# Side chains at the interface of a minibinder and a thioredoxin family protein

The target was a thioredoxin family protein from Oxalobacteraceae.

Target sequence: MRSPQFTLYSRSYCHLCDDMLAGLQAMAGAQPLTVDVIDIDADPALVARFDELVPVLFGADLAAPELCHYFLDPDVVRAYLGSDPGFACTGSDAGAEPRTPSSPLEVAPAERGNRGLTA

Starting minibinder sequence: SMDEKAANRIVDMILDIVEKGEVTEKNIRKIHAAMKKNGFSLNDAMRVFLRAQKRVLEESPEKYKDLYKRHLNTIQDHIIILFKADAQ

A model of the two together, with the target as the first chain:
Amino acid sequence: MRSPQFTLYSRSYCHLCDDMLAGLQAMAGAQPLTVDVIDIDADPALVARFDELVPVLFGADLAAPELCHYFLDPDVVRAYLGSDPGFACTGSDAGAEPRTPSSPLEVAPAERGNRGLTA
Amino acid sequence: SMDEKAANRIVDMILDIVEKGEVTEKNIRKIHAAMKKNGFSLNDAMRVFLRAQKRVLEESPEKYKDLYKRHLNTIQDHIIILFKADAQ
């Protein structure tokens, strides 16, 4: 049995957490991707550690430093994947980029409007 | 490092906006300006939003928690965009 390639510490109703996972999936493309998604609110020790840090992404070795938090860092993840003998990073073709936060707002003037600003 | 008193004042500002449903471009720009005035980075802003979310979970009436979380997410997304626009 293999440990997962990544562990993602997350929280329910966390769109940044959803965005980070989606970005990993985009980088993997058609390659199998194993991510252990852990809800920190199920474990008080995890809350104490990650309450102001989610989402936090680790590789397979949880004793090693985190890869990134809040936003996916494609360069760090790509370097990590290049060192992982269980993963071939062929699905992340040149030009593929992890998603930014869930809003589709590109670099846009403030006057673009707030089509999603009301609940 | 993030000034904790300033962070907590900005959390209060965000929650007031969230609870009143006044999620407008004007108010989002006020939040952004307050964060910039206090020297907050994008990462500092994310810490502020995690605190605001925790306060909603702990303090809000159950029937409003989902609505307030949605308001917070909308504000957060636009704050991220404003911070990224500053970096250009």
């Amino acid at each position: 049995m293999r440990s997962p390639q990544f562990t993602l510490y997350s929280r329910s109703y966390c769109h940044l957490c959803d965005d980070m996972l989606a970005g990993l999936q985009a980088m993997a493309g058609a390659q199998p991707l194993t991510v252990d998604v852990i809800d920190i609110d199920a474990d008080p020790a995890l809350v104490a550690r990650f309450d102001e840090l989610v989402p936090v992404l680790f590789g397979a070795d949880l004793a090693a430093p985190e890869l990134c938090h809040y936003f996916l860092d494609p360069d760090v993840v790509r370097a990590y994947l290049g060192s992982d003998p269980g993963f071939a990073c062929t699905g992340s073709d040149a030009g593929a980029e992890p998603r930014t936060p869930s809003s589709p707002l590109e670099v846009a003037p403030a006057e673009r409007g707030n089509r999603g600003l009301t609940a | 490092s993030m000034d904790e008193k300033a962070a907590n004042r900005i959390v209060d500002m965000i929650l007031d906006i969230v609870e009143k449903g006044e999620v407008t471009e004007k108010n989002i720009r006020k939040i952004h300006a307050a964060m910039k005035k206090n020297g907050f980075s994008l990462n500092d802003a994310m810490r502020v939003f995690l605190r605001a979310q925790k306060r909603v979970l702990e303090e809000s009436p159950e029937k409003y928690k989902d609505l307030y979380k949605r308001h917070l997410n909308t504000i957060q997304d636009h704050i991220i965009i404003l911070f990224k626009a500053d970096a250009q």

All structures and effects described here were predicted by a structural model and, though plausible, have not been checked by experiment.

## Helix 3 and the target loops around E52 and Y70

The first mutant, R47->I, replaced a binder arginine in helix 3 that formed a salt bridge with target E52. Computed binding was about level with that of the starting design, which remained the reference, the best design so far. The isoleucine lay against E52 in a shifted pose, and binder R51 stopped packing against that glutamate. This salt bridge was apparently dispensable, or the new contact made up for it.

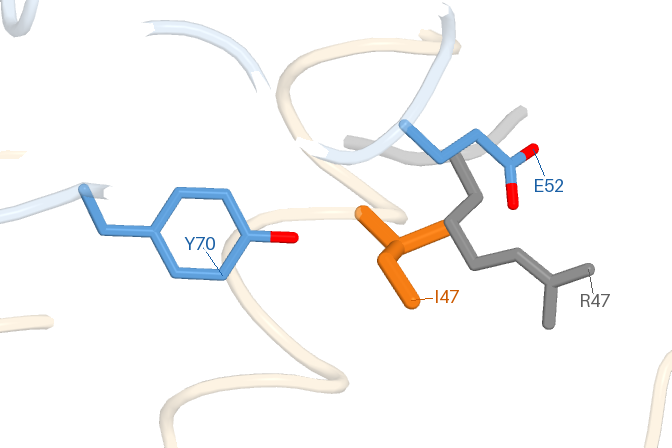
R47->I beside target E52 and Y70, with the old side chain in gray, the new one in orange and target residues in blue. Here and below, any dashes link polar atoms that lie close in one sampled model; some don't hold up in repeat predictions, and the text doesn't count them.

L50->Y changed a binder leucine that rested against target E52, L53 and V54. Predicted affinity fell. The binder moved, and the tyrosine hydrogen-bonded to target R11 and D51 and touched R11 and E52, but had no contact with L53 or V54. The ring was probably too large to sit close to this loop, a cost its hydrogen bonds did not repay.

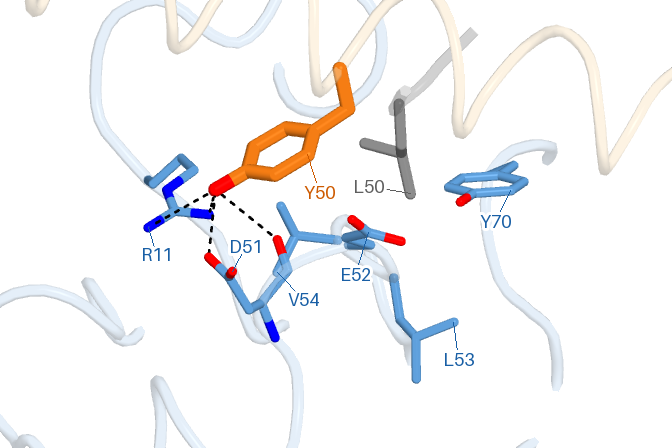
L50->Y among target R11, D51, E52, L53, V54 and Y70.

Binder N43 touched target Y70, and the next mutant carried N43->E. The predicted effect was neutral, so the reference stood. Glutamate kept the Y70 contact and also reached target H69, forming a hydrogen bond with it. That bond may only have offset the cost of taking a charged group partly out of water.

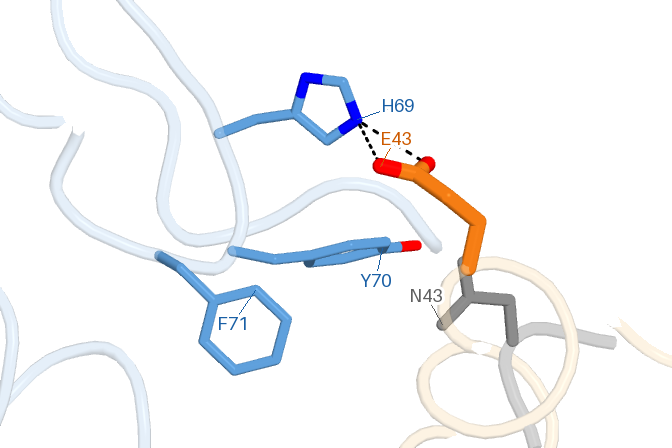
N43->E with target H69, Y70 and F71.

L50->N put a polar side chain of similar size in place of the leucine lying along target E52, L53 and V54. Computed binding went up, and this mutant became the reference. The asparagine hydrogen-bonded to the backbone of E52 and V54 while still touching E52. The pose shifted, and binder H78 lost its contact with target L105. Loops often expose backbone groups that lack a partner, and a short amide plausibly satisfied these where leucine could not and tyrosine reached too far.

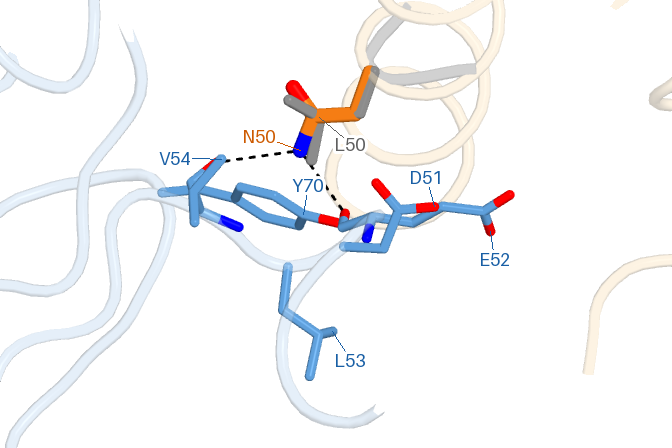
L50->N near target D51, E52, L53, V54 and Y70, with the old binder laid onto the new pose.

Toward the end of helix 3, E59->N replaced a glutamate that only grazed target R115. Predicted affinity hardly moved, and the replacement was not kept. In the altered pose the asparagine had no lasting partner on the target, which suggested that the original contact had contributed little.

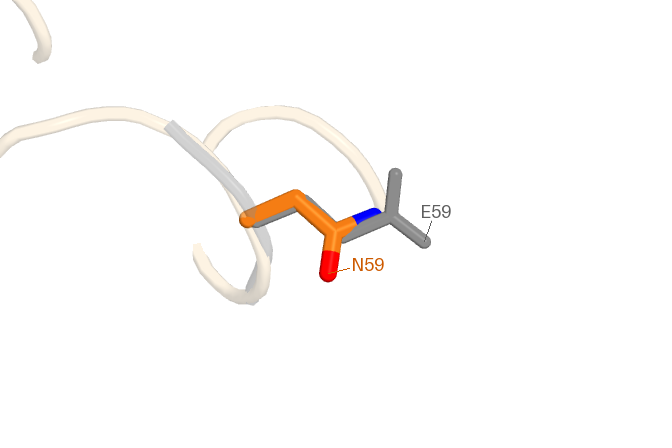
E59->N, with the old binder laid onto the new pose and no target residue near enough to be drawn.

## The target rings H69, Y70 and F71

N43->Y placed an aromatic ring where the binder's asparagine had touched target Y70. The result was a predicted gain, and the new reference carried both N50 and Y43. With the binder repositioned, the tyrosine lay against target H69, Y70 and F71. A broad, flat side chain probably suited this run of rings. Glutamate had reached H69 and Y70 without benefit, so the aromatic surface or the added reach to F71 seemed to matter.

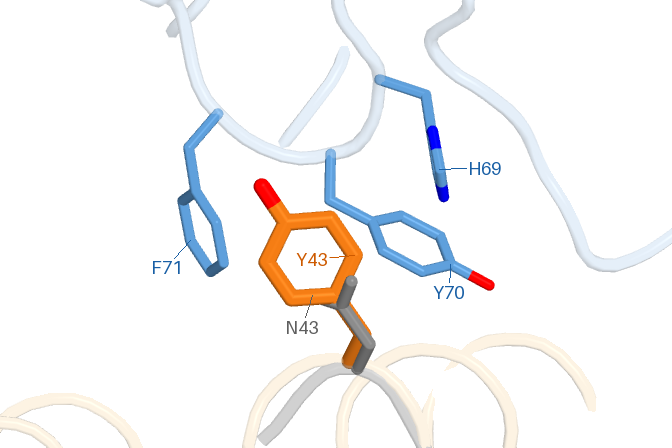
N43->Y beside target H69, Y70 and F71.

Y43->L then exchanged that tyrosine, with its contacts to target H69, Y70 and F71, for an aliphatic side chain. Predicted affinity fell sharply. The pose changed and the leucine touched only Y70. Hydrophobic character alone was apparently not enough without the length and shape to span the patch.

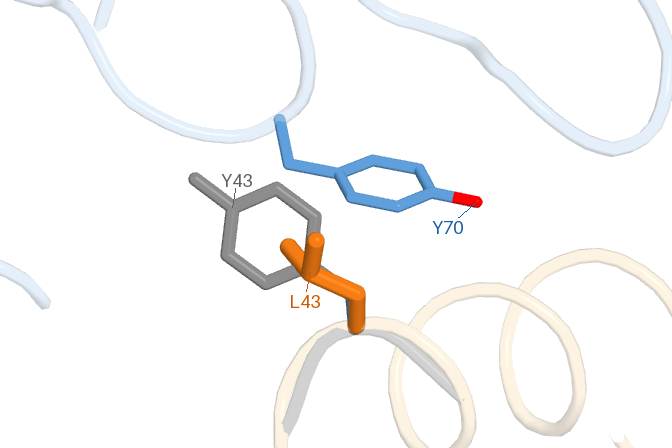
Y43->L next to target Y70, with the old binder superposed on the new pose.

In Y43->V, the tyrosine spanning the same target rings gave way to a short, branched residue. This brought a large predicted loss, and Y43 stayed in the reference. Like leucine, valine reached only target Y70 in a shifted pose, supporting the idea that coverage of the patch mattered. Its modest preference for helices may have added to the cost.

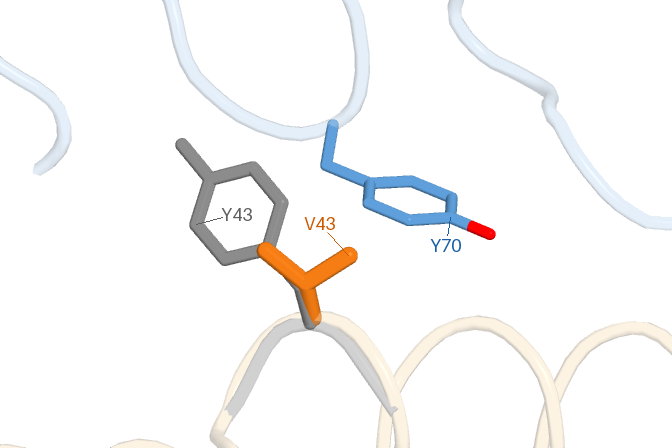
Y43->V next to target Y70, with the old binder laid onto the new pose.

## Helix 3 and the loop beyond it

S60->A changed a serine in the binder loop after helix 3 that had no stable contact with the target. Computed binding stayed about the same, and the serine was retained. The alanine brushed target L117, near the end of the chain. As the pose shifted, binder L15 and E19 also met L117, with E19 hydrogen-bonding to its backbone, while binder D77 lost its hydrogen bond to target H15. These changes may have cancelled, or contacts with the target's tail may have been worth little.

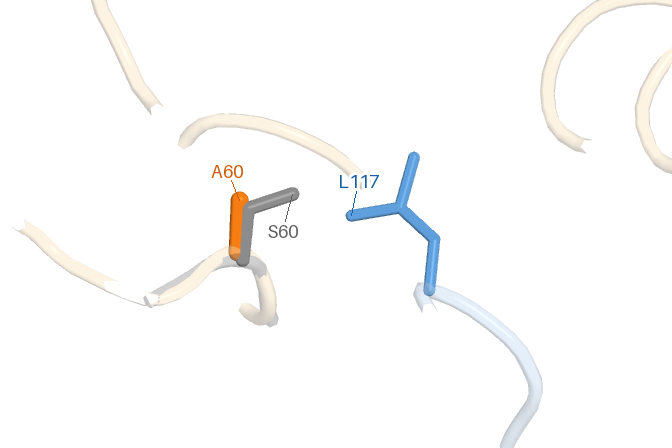
S60->A and target L117, with the old binder overlaid on the new pose.

Binder R51 lay against target E52 and formed a salt bridge with it, and R51->K substituted another positive residue. There was no appreciable predicted gain or loss, and the reference kept its arginine. Lysine preserved both interactions, while a change in pose brought binder Y64 against target N114. Either long, positively charged side chain seemed able to serve here.

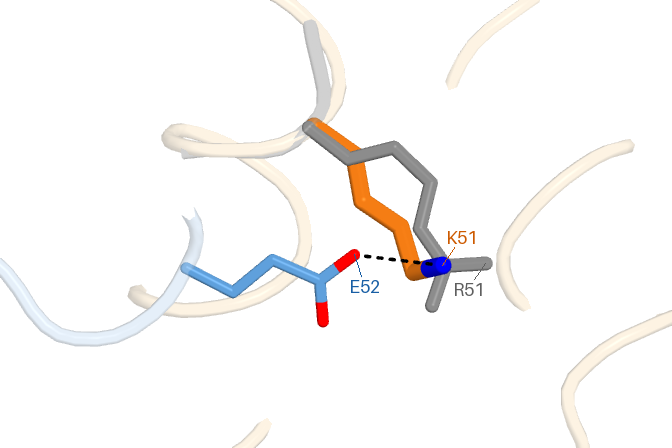
R51->K facing target E52, with the old binder laid onto the new pose.

L42->F enlarged a binder leucine that touched target F71. Computed binding went down steeply. The phenylalanine still met F71, but the pose shifted and neighbouring binder Y43 lost its own contact with that ring. The bulkier residue may have crowded a site that leucine and tyrosine had been able to share.

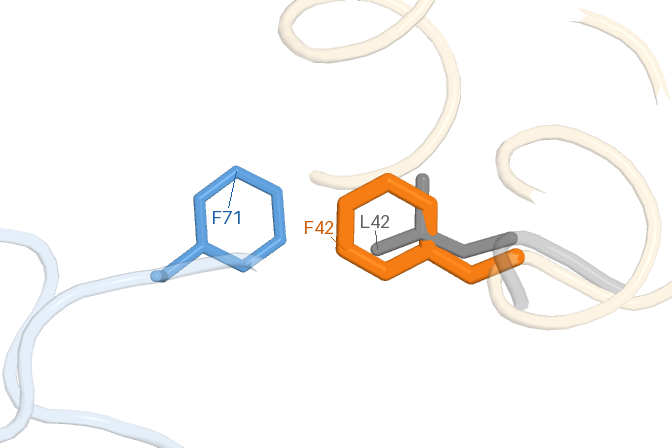
L42->F beside target F71, with the old binder superposed on the new pose.

L57->D introduced a negative charge at a helix 3 leucine with no consistent target contact. The predicted effect was negligible, leaving the reference unchanged. In the new pose the aspartate came near target D41, which has the same charge. Any repulsion was apparently weak, perhaps because water screened it.

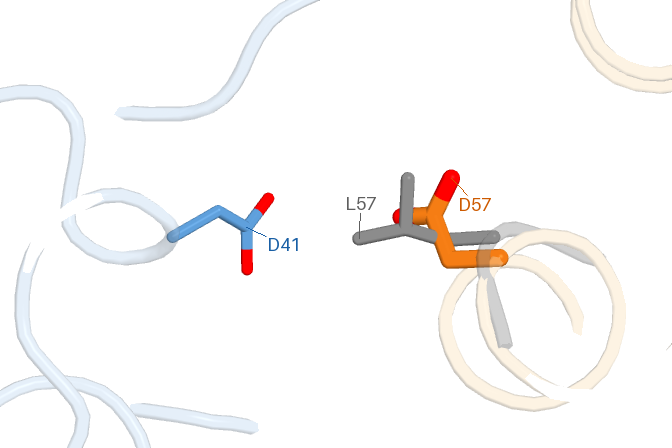
L57->D near target D41, with the old binder laid onto the new pose.

R51->E reversed the charge of the binder arginine paired with target E52. The predicted effect was strongly negative. The mutant could not be placed reliably on the target, so its contacts were unknown. A likely cause was that attraction to E52 had become repulsion, in a target loop that also carried the acidic D51. This fitted the tolerance for lysine at the same position.

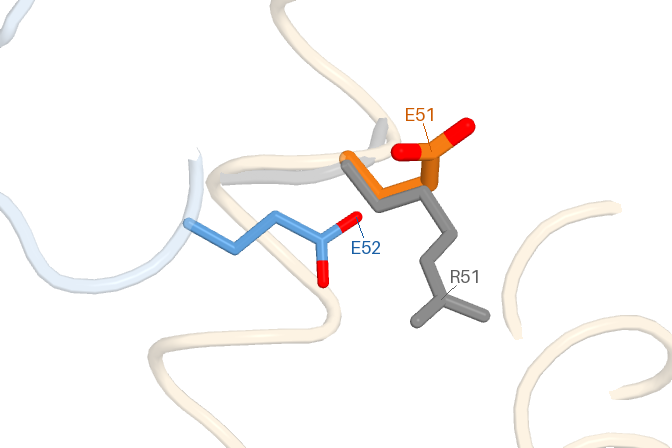
R51->E and target E52, with the mutant laid onto the earlier design's pose.

## Helices 3 and 4 and the target surface from F71 to Y13

In helix 4, I80->W replaced a binder isoleucine that leaned on target F71. The mutant showed a predicted loss. Tryptophan kept contact with F71 and reached target P98 and T100. The shifted pose also gave a backbone hydrogen bond between binder E19 and target G113, and a salt bridge between binder E22 and target R112. These added contacts did not explain the loss, though the large ring may have disturbed the fit around F71.

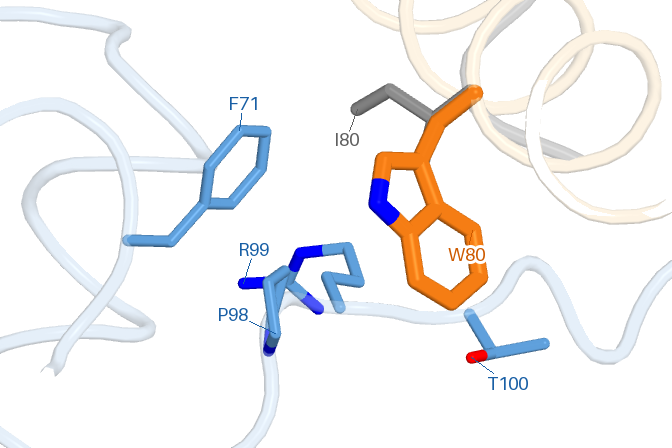
I80->W with target F71, P98, R99 and T100, the old binder laid onto the new pose.

L57->M returned to the binder leucine that lacked a steady partner on the target. Predicted affinity rose, and M57 joined N50 and Y43 in the reference. The pose adjusted, and the methionine settled against target Y13. Its flexible, sulfur-containing chain is well suited to aromatic rings and probably reached a surface that neither leucine nor aspartate had engaged.

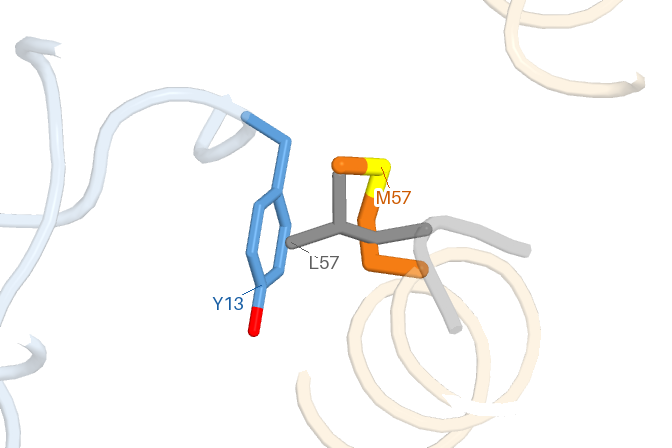
L57->M beside target Y13, with the old binder overlaid on the new pose.

L42->F was tried again, now with M57 present, replacing the leucine next to target F71. Computed binding went down, though less steeply than before. The phenylalanine touched F71 in a shifted pose, and this time binder Y43 kept its contact. Loss of that contact therefore could not be the whole explanation, and a poorer fit of the rigid ring at binder position 42 was a plausible cause in both mutants.

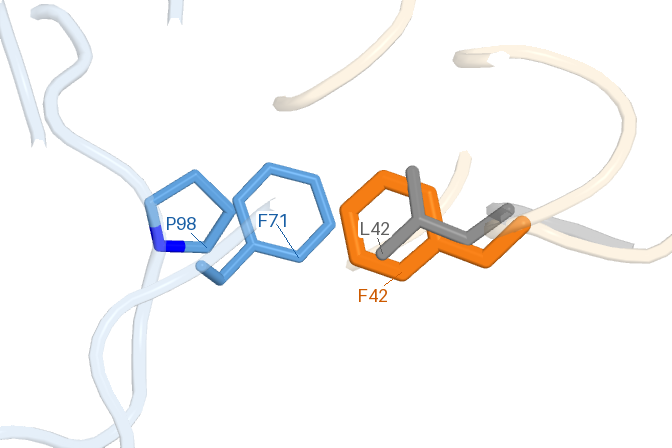
L42->F near target F71 and P98, with the old binder laid onto the new pose.

## The binder loop and the contact with target E52

S60->A was also repeated on this reference, where the loop serine again had no regular target contact. Predicted affinity was essentially unchanged, and the replacement was not carried forward. The alanine now rested against target L117, another sign that touching the tail probably added little.

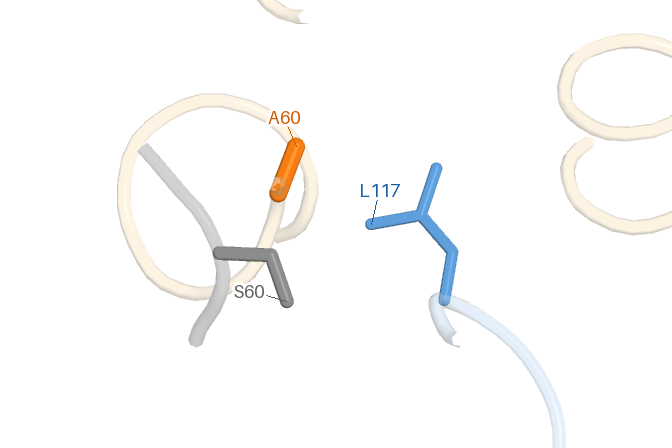
S60->A beside target L117, with the old binder superposed on the new pose.

R51->H put a shorter, ring-shaped side chain in place of the binder arginine that touched target E52 and paired with its charge. The predicted effect was negative. Histidine still contacted E52 and hydrogen-bonded to it, but the salt bridge was gone, and in the shifted pose binder K54 no longer packed against target D51. Histidine is mostly uncharged at neutral pH, so the series suggested a dependence on charge: positive was tolerated, neutral was costly and negative was far more so.

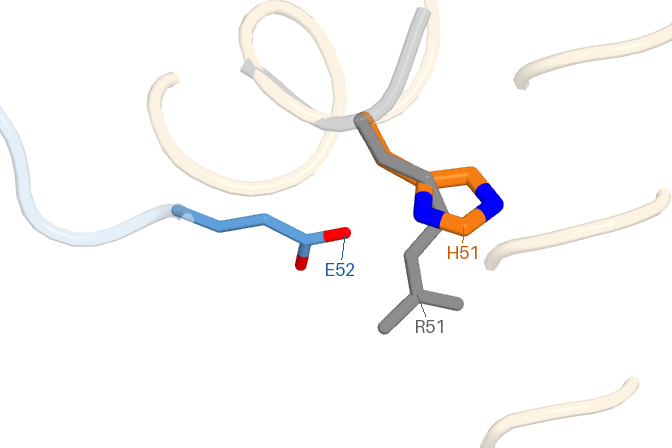
R51->H facing target E52.

## The interface as a whole

The best design overall was N43->Y + L50->N + L57->M, with a large predicted gain over the start and a confidently modelled interface.

Final sequence: SMDEKAANRIVDMILDIVEKGEVTEKNIRKIHAAMKKNGFSLYDAMRVFNRAQKRVMEESPEKYKDLYKRHLNTIQDHIIILFKADAQ

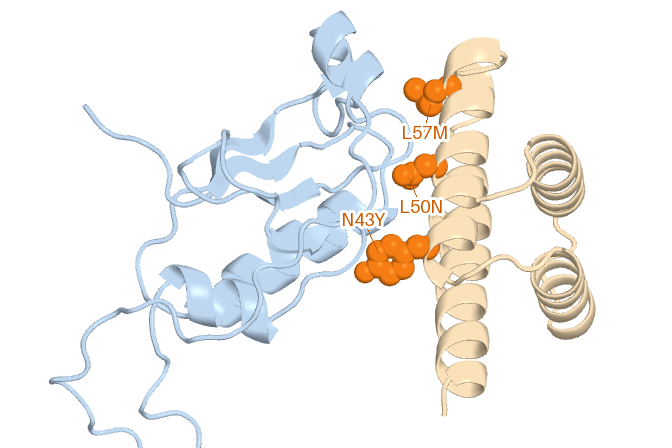
The final complex, with the target in pale blue, the binder in pale orange and the side chains that differ from the start as orange spheres.

The predictions favored an interface carried mainly by binder helix 3. They preferred tyrosine at position 43 to cover target H69, Y70 and F71, a short amide at 50 to bond with the backbone of target E52 and V54, and a flexible hydrophobic residue at 57 to reach target Y13. Binder position 51 called for arginine or lysine opposite target E52, whereas position 47 could give up its charge. Around target F71, binder L42 and I80 fared better than the larger aromatics tried. Binder M46 against target L16, Y70 and F71, binder K54 paired with target D51, and binder D77 bonded to target H15 also belonged to the modelled interface, but were never varied.

The predictions argued against leucine or valine at binder position 43, bulky rings at 42, 50 and 80, and loss of the positive charge at 51, above all its reversal. Extra contacts with the target's tail brought no predicted gain, while the favored side chains matched the shape and chemistry of the target loops around Y13, E52 and Y70.